# Side-chain preferences at an antibody interface with a YCII-related protein

A leucine near the C-terminus of a YCII-related domain-containing protein from Microbacterium joins two nearby valines to form a hydrophobic patch on a helix. This patch, a second helix and several charged strand and loop residues make up the site for an antibody Fv.

Target sequence: MTGEVEENAGMMQFDDLVFVRLIRVADRPTLDAAEGTRVQDAHLAYIHELWRRGVLIAAGPVDDGGEVVGISVMTCPMEEARVLVAADPGVQAGRFTPELTAWQVPAGMLVGGPGVPPRSVAEVLGNS

Starting Fv: VH: QVQLQESGGGLVNLGGSMTLSCVASGFRLNFNLYSWVRQTPEKTLELVAAILPGFDIIYYPDTLKGRVTISRDNAKKTLYLQMSSLNFEDTALYYCARNNQGKGALEYWGQGTTVTVSS VL: DIELTQSPPSLPVSLGDQVSISCRSSQSYDESDELAIPHWYLQKPGQSPKLVIYKVSERLSGVPDRFSGSGSGTDFTLKISRVAAEDLGLYFCSQIVLLEETFGSGTKLEIK

A model of the two together, with the target as the first chain:
């Protein structure tokens, strides 16, 4: 345990992050490919915009047969994160619900890399 | 390296049902496109079903919708095709295929499994 | 839905010939278009289809440079400048929109 010092005098500092899990809505209706793609495109575009604004540093799908279908890491305060994830087009369309957990990491340990999140299903498939 | 192997083909009765399997040997859980493509005796290639598992998006051609189901078991790295109400036009060599990200095309194909519908 | 018209259905050749295979799509493509990108496959006798050309003109690694793809709009062409024995087989063009892939009717490249 480090001693009690001022922030600039060697005190360990932490970044406050929000760990977001997107949970599959039970009994959600099956969408045809066109409608499913349209909803997914809207979700991806929204995630890209959050990344572009600097409030999201990681996002990706989960497909392991469980209830979690996506994970994101956000850098904004929890109350802002709640508002932002509620506005996700996938949440609004009833595809998944968000669960948010406050998460601290040593300052600078987790930062966004140079990767650019896709804006659409077509971009993911390499059709661009 | 991705490798795909189909199984479950054989002789089936008119009006019957079938289930085909495709085992993937690969290291990555992923959100690639997986497809079942069949080759008729006339050598025509036809998409039967496609799935983008990470986004839970599935496509069936209109002519097959209602009697075809694609699914997967991630723990077994296995893709499934179920078809019912089989008719003579379903006689074909059935391939499992996967795209490669960045190319947009089906790069990885299995060896195929033959389904023959008889009366 | 995309319809692909492929011609000719059969192409008898002598080794060393230059040949072209045509594919016409009901859906237009240009280089700024993110959808409906055409590809080419070769199926040799007794084998599964193999990708040769993707995204109109990109050769898959290991494909000889005697293969070239070109085209825009609705018309696409695969050329083989000096046909070799290993090039014989059944050629398909294709296009994919999201998850829906459509294949041409096929062109059989065979010895006269």
């Amino acid at each position: 345990m480090t001693g009690e010092v001022e922030e600039n005098a060697g005190m360990m500092q932490f970044d406050d992050l929000v760990f977001v899990r997107l949970i599959r809505v039970a009994d959600r209706p099956t969408l045809d490919a066109a409608e499913g793609t349209r909803v997914q495109d809207a979700h991806l575009a929204y995630i890209h915009e959050l990344w572009r604004r600097g409030v999201l540093i990681a996002a990706g799908p989960v497909d392991d047969g469980g209830e979690v279908v996506g994970i994101s890491v956000m850098t904004c305060p929890m109350e802002e994160a709640r508002v932002l994830v509620a506005a996700d087009p996938g949440v609004q369309a009833g595809r998944f619900t968000p669960e948010l957990t406050a998460w601290q990491v040593p300052a600078g340990m987790l930062v966004g890399g140079p990767g650019v999140p896709p804006r659409s299903v077509a971009e993911v498939l390499g059709n661009s | 390296q991705v490798q795909l192997q189909e199984s479950g083909g054989g002789l089936v009765n008119l009006g019957g049902s079938m289930t085909l399997s495709c085992v993937a040997s690969g290291f990555r859980l992923n959100f690639n496109l997986y497809s079942w493509v069949r080759q008729t005796p006339e050598k025509t290639l036809e998409l039967v079903a496609a799935i983008l598992p990470g986004f839970d998006i599935i496509y069936y051609p209109d002519t097959l919708k209602g009697r075809v189901t694609i699914s997967r078991d991630n723990a077994k790295k296995t893709l499934y095709l179920q078809m019912s109400s089989l008719n003579f036009e379903d006689t074909a060599l059935y391939y499992c295929a996967r795209n490669n990200q960045g190319k947009g095309a089906l790069e990885y194909w299995g060896q195929g499994t033959t389904v023959t519908v008889s009366s | 839905d995309i319809e692909l018209t492929q011609s000719p259905p059969s192409l008898p050749v002598s080794l060393g010939d230059q040949v072209s295979i045509s594919c016409r799509s009901s859906q237009s493509y240009d280089e700024s278009d993110e959808l409906a990108i055409p590809h080419w496959y070769l199926q040799k006798p007794g084998q599964s289809p193999k990708l040769v050309i993707y995204k109109v003109s990109e050769r898959l690694s290991g494909v000889p440079d005697r293969f070239s793809g070109s085209g825009s709009g609705t018309d696409f062409t695969l050329k083989i400048s000096r046909v070799a024995a290993e090039d014989l087989g059944l050629y398909f063009c294709s296009q994919i929109v999201l998850l829906e892939e459509t294949f041409g009717s096929g062109t059989k490249l065979e010895i006269k």

All structures and changes in binding described here come from computation, not experiment. Numbering is sequential along each chain; antibody residues are marked heavy or light, and unmarked residues belong to the target. Each design is built on and compared with the best so far, called the incumbent.

## 1. Heavy Q101N and light L99Y

The heavy Q101N, light L99Y variant's predicted affinity for the target increases. Light L99 has no stable contact, whereas tyrosine packs against A33, V121 and L125 and hydrogen-bonds to T37. Heavy 101 stays peripheral. A ring bridging both helices plausibly explains the gain, although neither mutation is tested alone. Both carry forward.

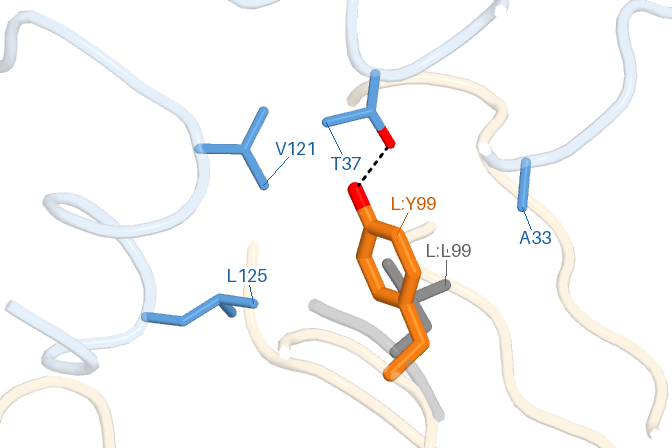
Light L99Y beside A33, T37, V121 and L125, with the old side chain gray, the new orange and target residues blue. The close-ups each come from a single predicted structure, whose polar contacts are dashed; the text goes by what most predictions agree on, which may be fewer bonds.

## 2. Heavy I57V and heavy N101Q

The heavy I57V, N101Q variant shows greatly reduced binding in the model. Heavy I57 lies against A33, G36 and Q40; valine, one carbon smaller, keeps only Q40. The restored glutamine merely grazes the target, suggesting that lost packing matters more. The incumbent stands.

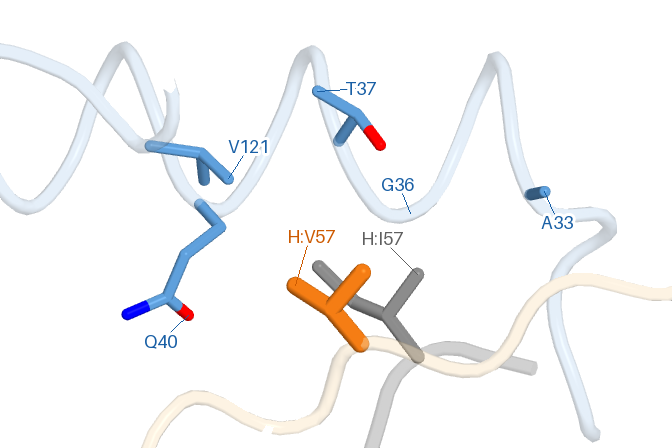
Heavy I57V with A33, G36, T37, Q40 and V121.

## 3. Heavy G102I and light D33E

Swap in heavy G102I and light D33E, and the antibody is predicted to bind much like the incumbent, which stays. Isoleucine only brushes G126, as glycine does, and neither acid at light 33 engages the target steadily.

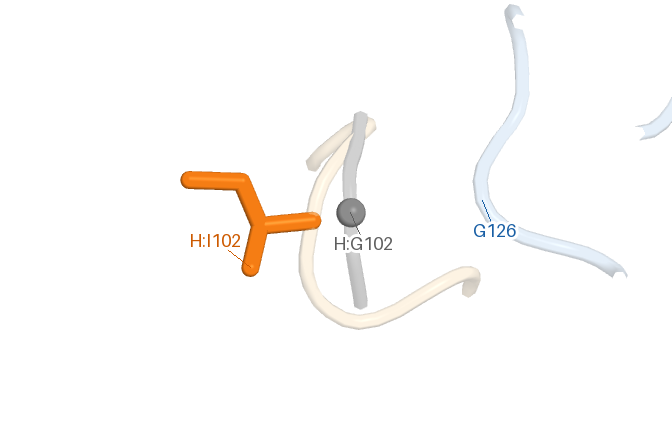
Heavy G102I beside G126.

## 4. Heavy G102S and light L98Y

With heavy G102S and light L98Y included, the antibody is expected to underperform the incumbent. Serine gives up glycine's faint contacts with L125 and G126, while tyrosine adds T37 and V121 to leucine's A122 contact. These changes do not readily explain the decline.

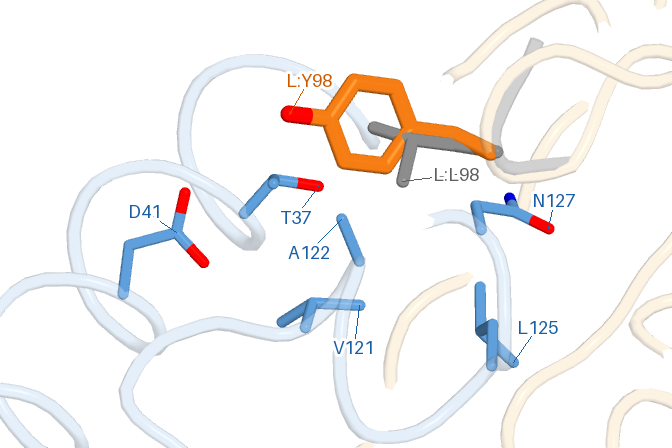
Light L98Y near T37, V121 and A122.

## 5. Heavy L33A and light I96V

The heavy L33A, light I96V variant's computed affinity falls sharply. Heavy 33 skims L125 before and after, and light 96 gains only a glancing contact with N127. Heavy F55 loses P61, however, so the larger side chains may support the binding loops indirectly.

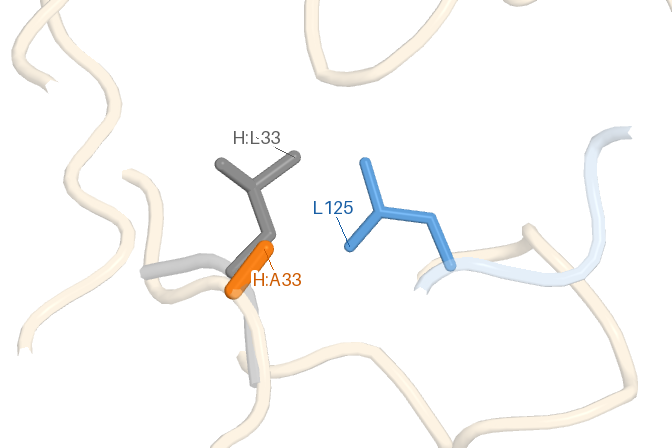
Heavy L33A beside L125.

## 6. Heavy F31L and light L98R

The heavy F31L, light L98R variant shows essentially unchanged predicted binding and is not kept. Leucine retains the ring's P61 contact and adds V124, while arginine relinquishes A122. Either the effects cancel or both positions tolerate these changes.

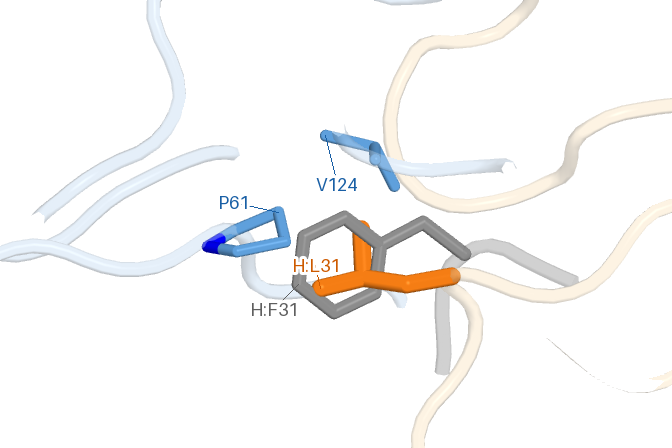
Heavy F31L with P61 and V124.

## 7. Heavy I57V and light L35F

Swap in heavy I57V and light L35F, and the model gives a much weaker binder. This time valine keeps A33 and G36 but loses Q40, and light 35 remains at the fringe of N127. Heavy L52 also loses L125, and heavy F55 loses P61. Two large declines with different partners implicate the valine.

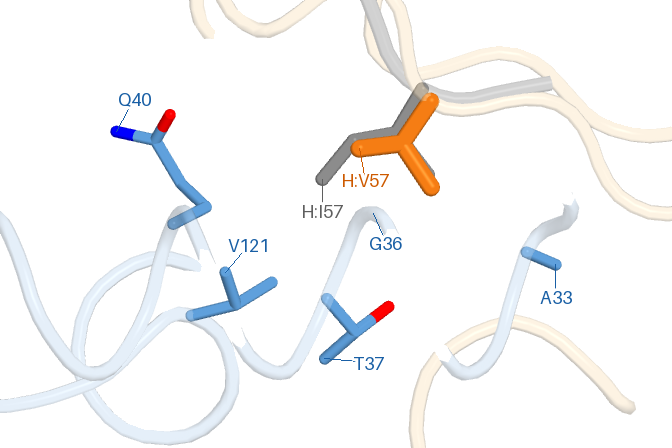
Heavy I57V among A33, G36, T37, Q40 and V121.

## 8. Heavy F31G and heavy G54R

With heavy F31G and G54R together, predicted binding trails the incumbent's. Removing the ring ends its packing against P61, which the new arginine now touches. That appears a poor exchange, since heavy F55 loses P61, and D63 loses its salt bridge to heavy R72 and its backbone hydrogen bond to heavy N74.

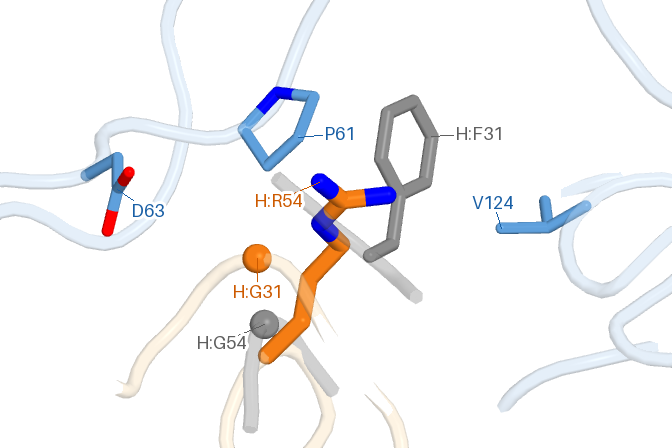
Heavy F31G and G54R with P61, D63 and V124.

## 9. Heavy I57Y and heavy Y59W

The heavy I57Y, Y59W variant's modelled affinity decreases. Tyrosine trades isoleucine's packing against A33, G36 and Q40 for marginal contact with A33 and T37, while tryptophan simply preserves an A33 contact. Heavy D56 exchanges R24 for R95 as a partner. A ring at heavy 57 may fit this helix poorly.

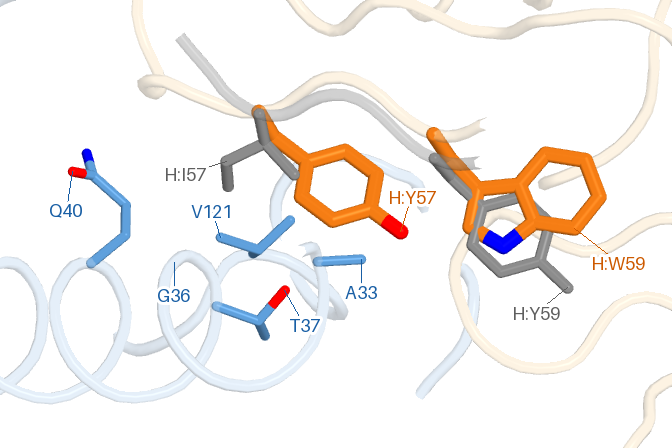
Heavy I57Y and Y59W near A33, G36, T37 and Q40.

## 10. Heavy I57M and light L98I

The heavy I57M, light L98I variant shows reduced computed binding. Methionine keeps Q40 but leaves A33 and G36 for T37 and V121, which light I98 also reaches. Light Y99 loses V121 and L125, perhaps because the new side chains crowd it.

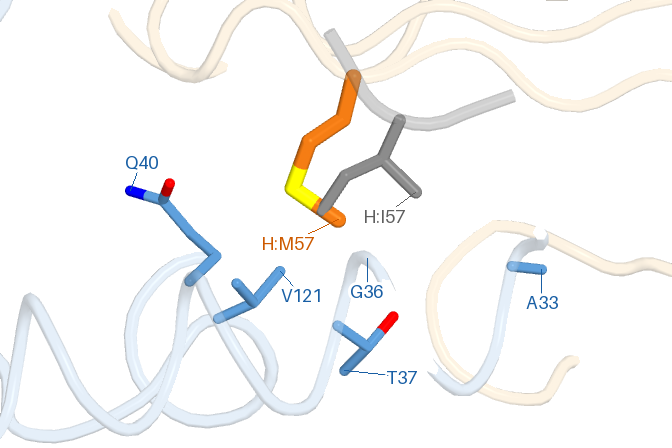
Heavy I57M with A33, G36, T37, Q40 and V121.

## 11. Heavy F55L and light L98Y

Swap in heavy F55L and light L98Y, and the antibody is predicted to end up far weaker. Phenylalanine spans Q40, P61, V121 and V124, but leucine reaches only Q40. The tyrosine adds T37. The decline exceeds that of design 4, which shares light L98Y, suggesting that heavy 55 needs a broad ring.

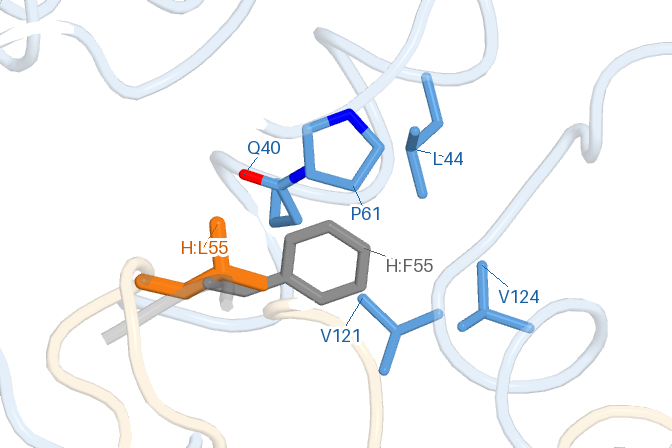
Heavy F55L among Q40, L44, P61, V121 and V124.

## 12. Heavy D56E and light Y99W

With heavy D56E and light Y99W included, the antibody is expected to fall behind the incumbent. Glutamate preserves the salt bridges to R24 and R28. Tryptophan touches only A33 and A34, giving up V121, L125 and the T37 hydrogen bond, which makes it the likelier cause.

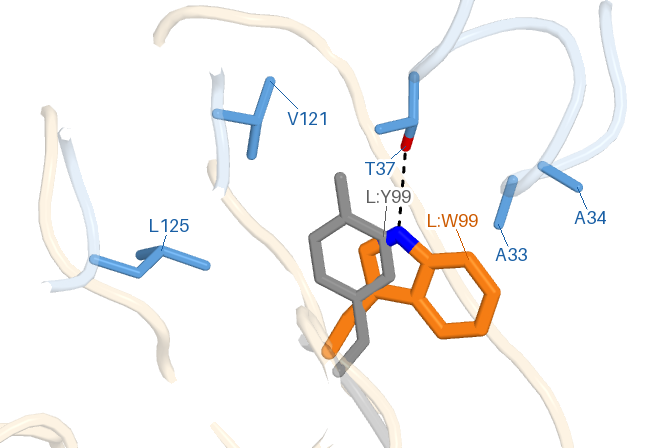
Light Y99W with A33, A34, T37, V121 and L125.

## 13. Heavy L33Y and heavy G54A

The heavy L33Y, G54A variant's predicted affinity drops. Both original residues scarcely reach the target, whereas tyrosine meets L125 and alanine meets P61. The added contacts do not explain the loss; glycine's backbone freedom may matter.

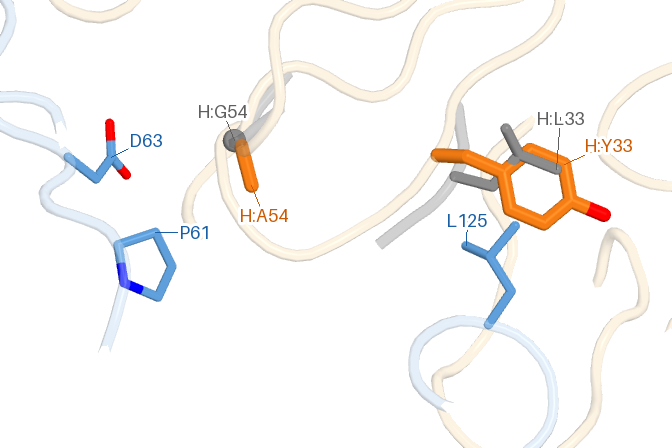
Heavy G54A and L33Y with P61, D63 and L125.

## 14. Heavy L33A and heavy K103Y

The heavy L33A, K103Y variant shows severely reduced modelled binding. The original residues only graze L125 and G126, respectively, and the new complex is too uncertain for contacts to be assigned. A second large decline casts suspicion on heavy L33A without isolating it.

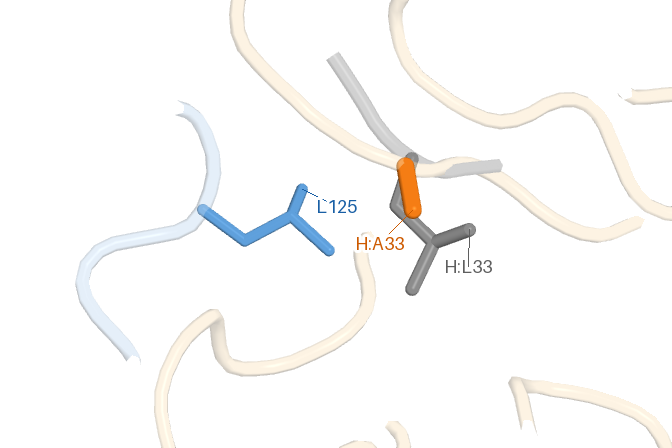
Heavy L33A with L125.

## 15. Heavy F55W and heavy D56E

Swap in heavy F55W and D56E, and the antibody becomes a stronger predicted binder. Tryptophan retains Q40, P61, V121 and V124 and adds L44, while glutamate still pairs with R24 and R28. Heavy G102 gains a backbone hydrogen bond to L125. The larger ring may fill this mostly nonpolar surface better, though glutamate could contribute. Both mutations enter the incumbent.

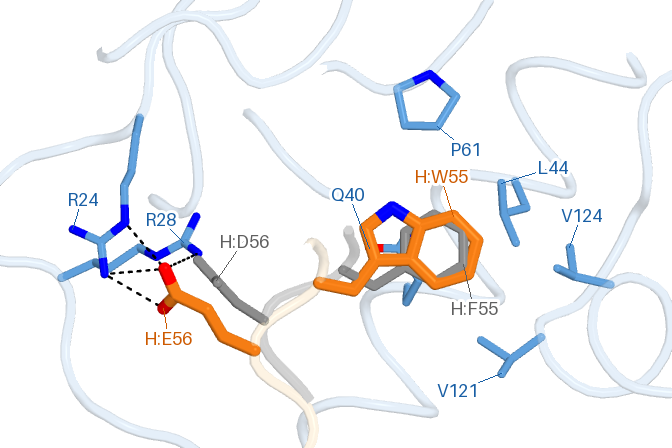
Heavy F55W and D56E with R24, R28, Q40, L44, P61, V121 and V124.

## 16. Heavy W55Y and heavy G102R

With heavy W55Y and G102R included, the antibody is predicted to underperform the new incumbent. Tyrosine touches the same residues as tryptophan, but arginine finds no lasting partner, and the backbone hydrogen bonds from heavy 102 and 104 to L125 disappear. Either the smaller ring or a disturbed CDR-H3 could be responsible.

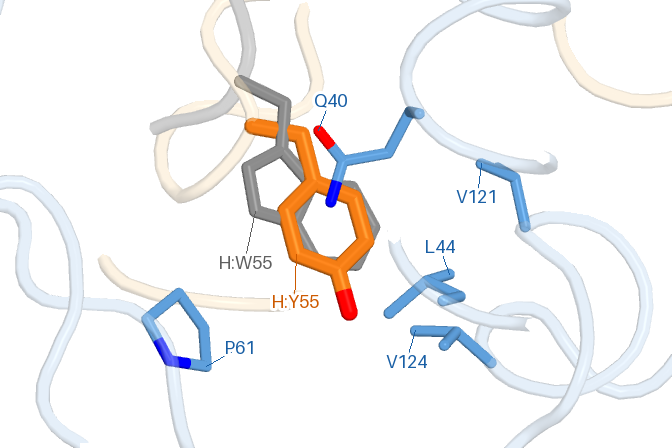
Heavy W55Y among Q40, L44, P61, V121 and V124.

## 17. Heavy L52W and light E34Y

The heavy L52W, light E34Y variant's computed affinity rises. Tryptophan extends leucine's L125 packing to V124. Light 34 leaves N127 to lie against A122 and hydrogen-bond to D41, an acid better matched by a hydroxyl than by a carboxylate. CDR-H1 gains contacts with V62 and D63, although heavy W55 loses L44 and P61 and heavy I57 loses A33. Both mutations are kept, and their contributions cannot be separated.

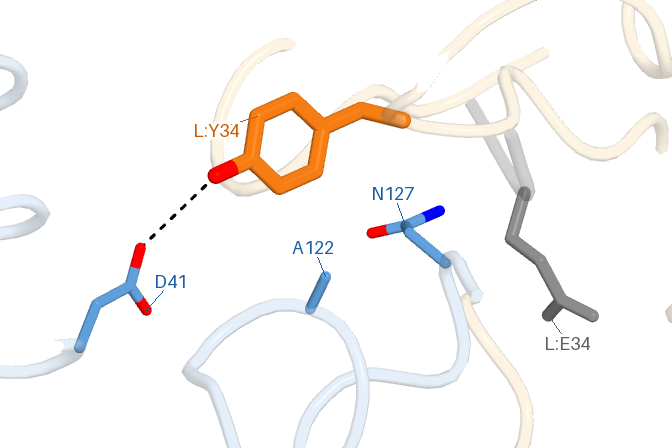
Light E34Y with D41, A122 and N127, the old binder overlaid on the new pose.

## The resulting interface

Design 17 is the best overall and is predicted to bind far better than the start, with a confidently modelled interface. It carries heavy L52W, F55W, D56E and Q101N, together with light E34Y and L99Y.

Final Fv: VH: QVQLQESGGGLVNLGGSMTLSCVASGFRLNFNLYSWVRQTPEKTLELVAAIWPGWEIIYYPDTLKGRVTISRDNAKKTLYLQMSSLNFEDTALYYCARNNNGKGALEYWGQGTTVTVSS VL: DIELTQSPPSLPVSLGDQVSISCRSSQSYDESDYLAIPHWYLQKPGQSPKLVIYKVSERLSGVPDRFSGSGSGTDFTLKISRVAAEDLGLYFCSQIVLYEETFGSGTKLEIK

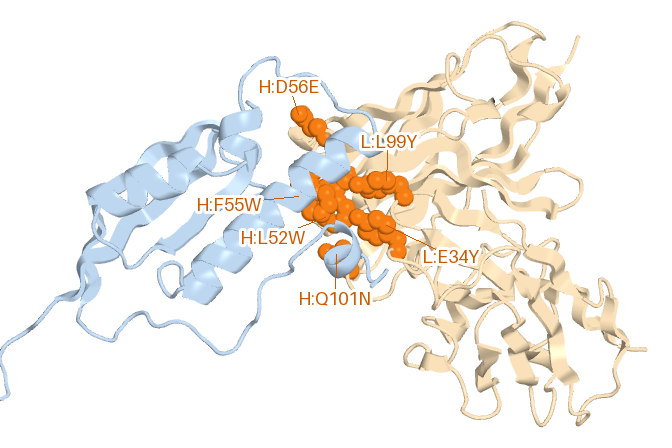
The final complex, with the target pale blue, the binder pale orange and mutated side chains as orange spheres.

The predictions favor aromatic coverage of V121, V124 and L125, supplied by tryptophans at heavy 52 and 55 and tyrosine at light 99. At the polar rim, tyrosines at light 99 and 34 combine packing with hydrogen bonds to T37 and D41, and an acid at heavy 56 pairs with R24 and R28. Isoleucine is preferred at heavy 57, beside G36, and the best design retains leucine at heavy 33, a hydrophobic side chain at heavy 31 against P61, and glycines at heavy 54 and 102.

Because the mutations come in pairs, individual preferences remain inferences. The predictions argue against leucine at heavy 55, alanine at heavy 33, tryptophan at light 99, and valine, methionine or tyrosine at heavy 57. Designs that add contacts at light 98 show no predicted gain, so extra packing alone is an unreliable guide on this target.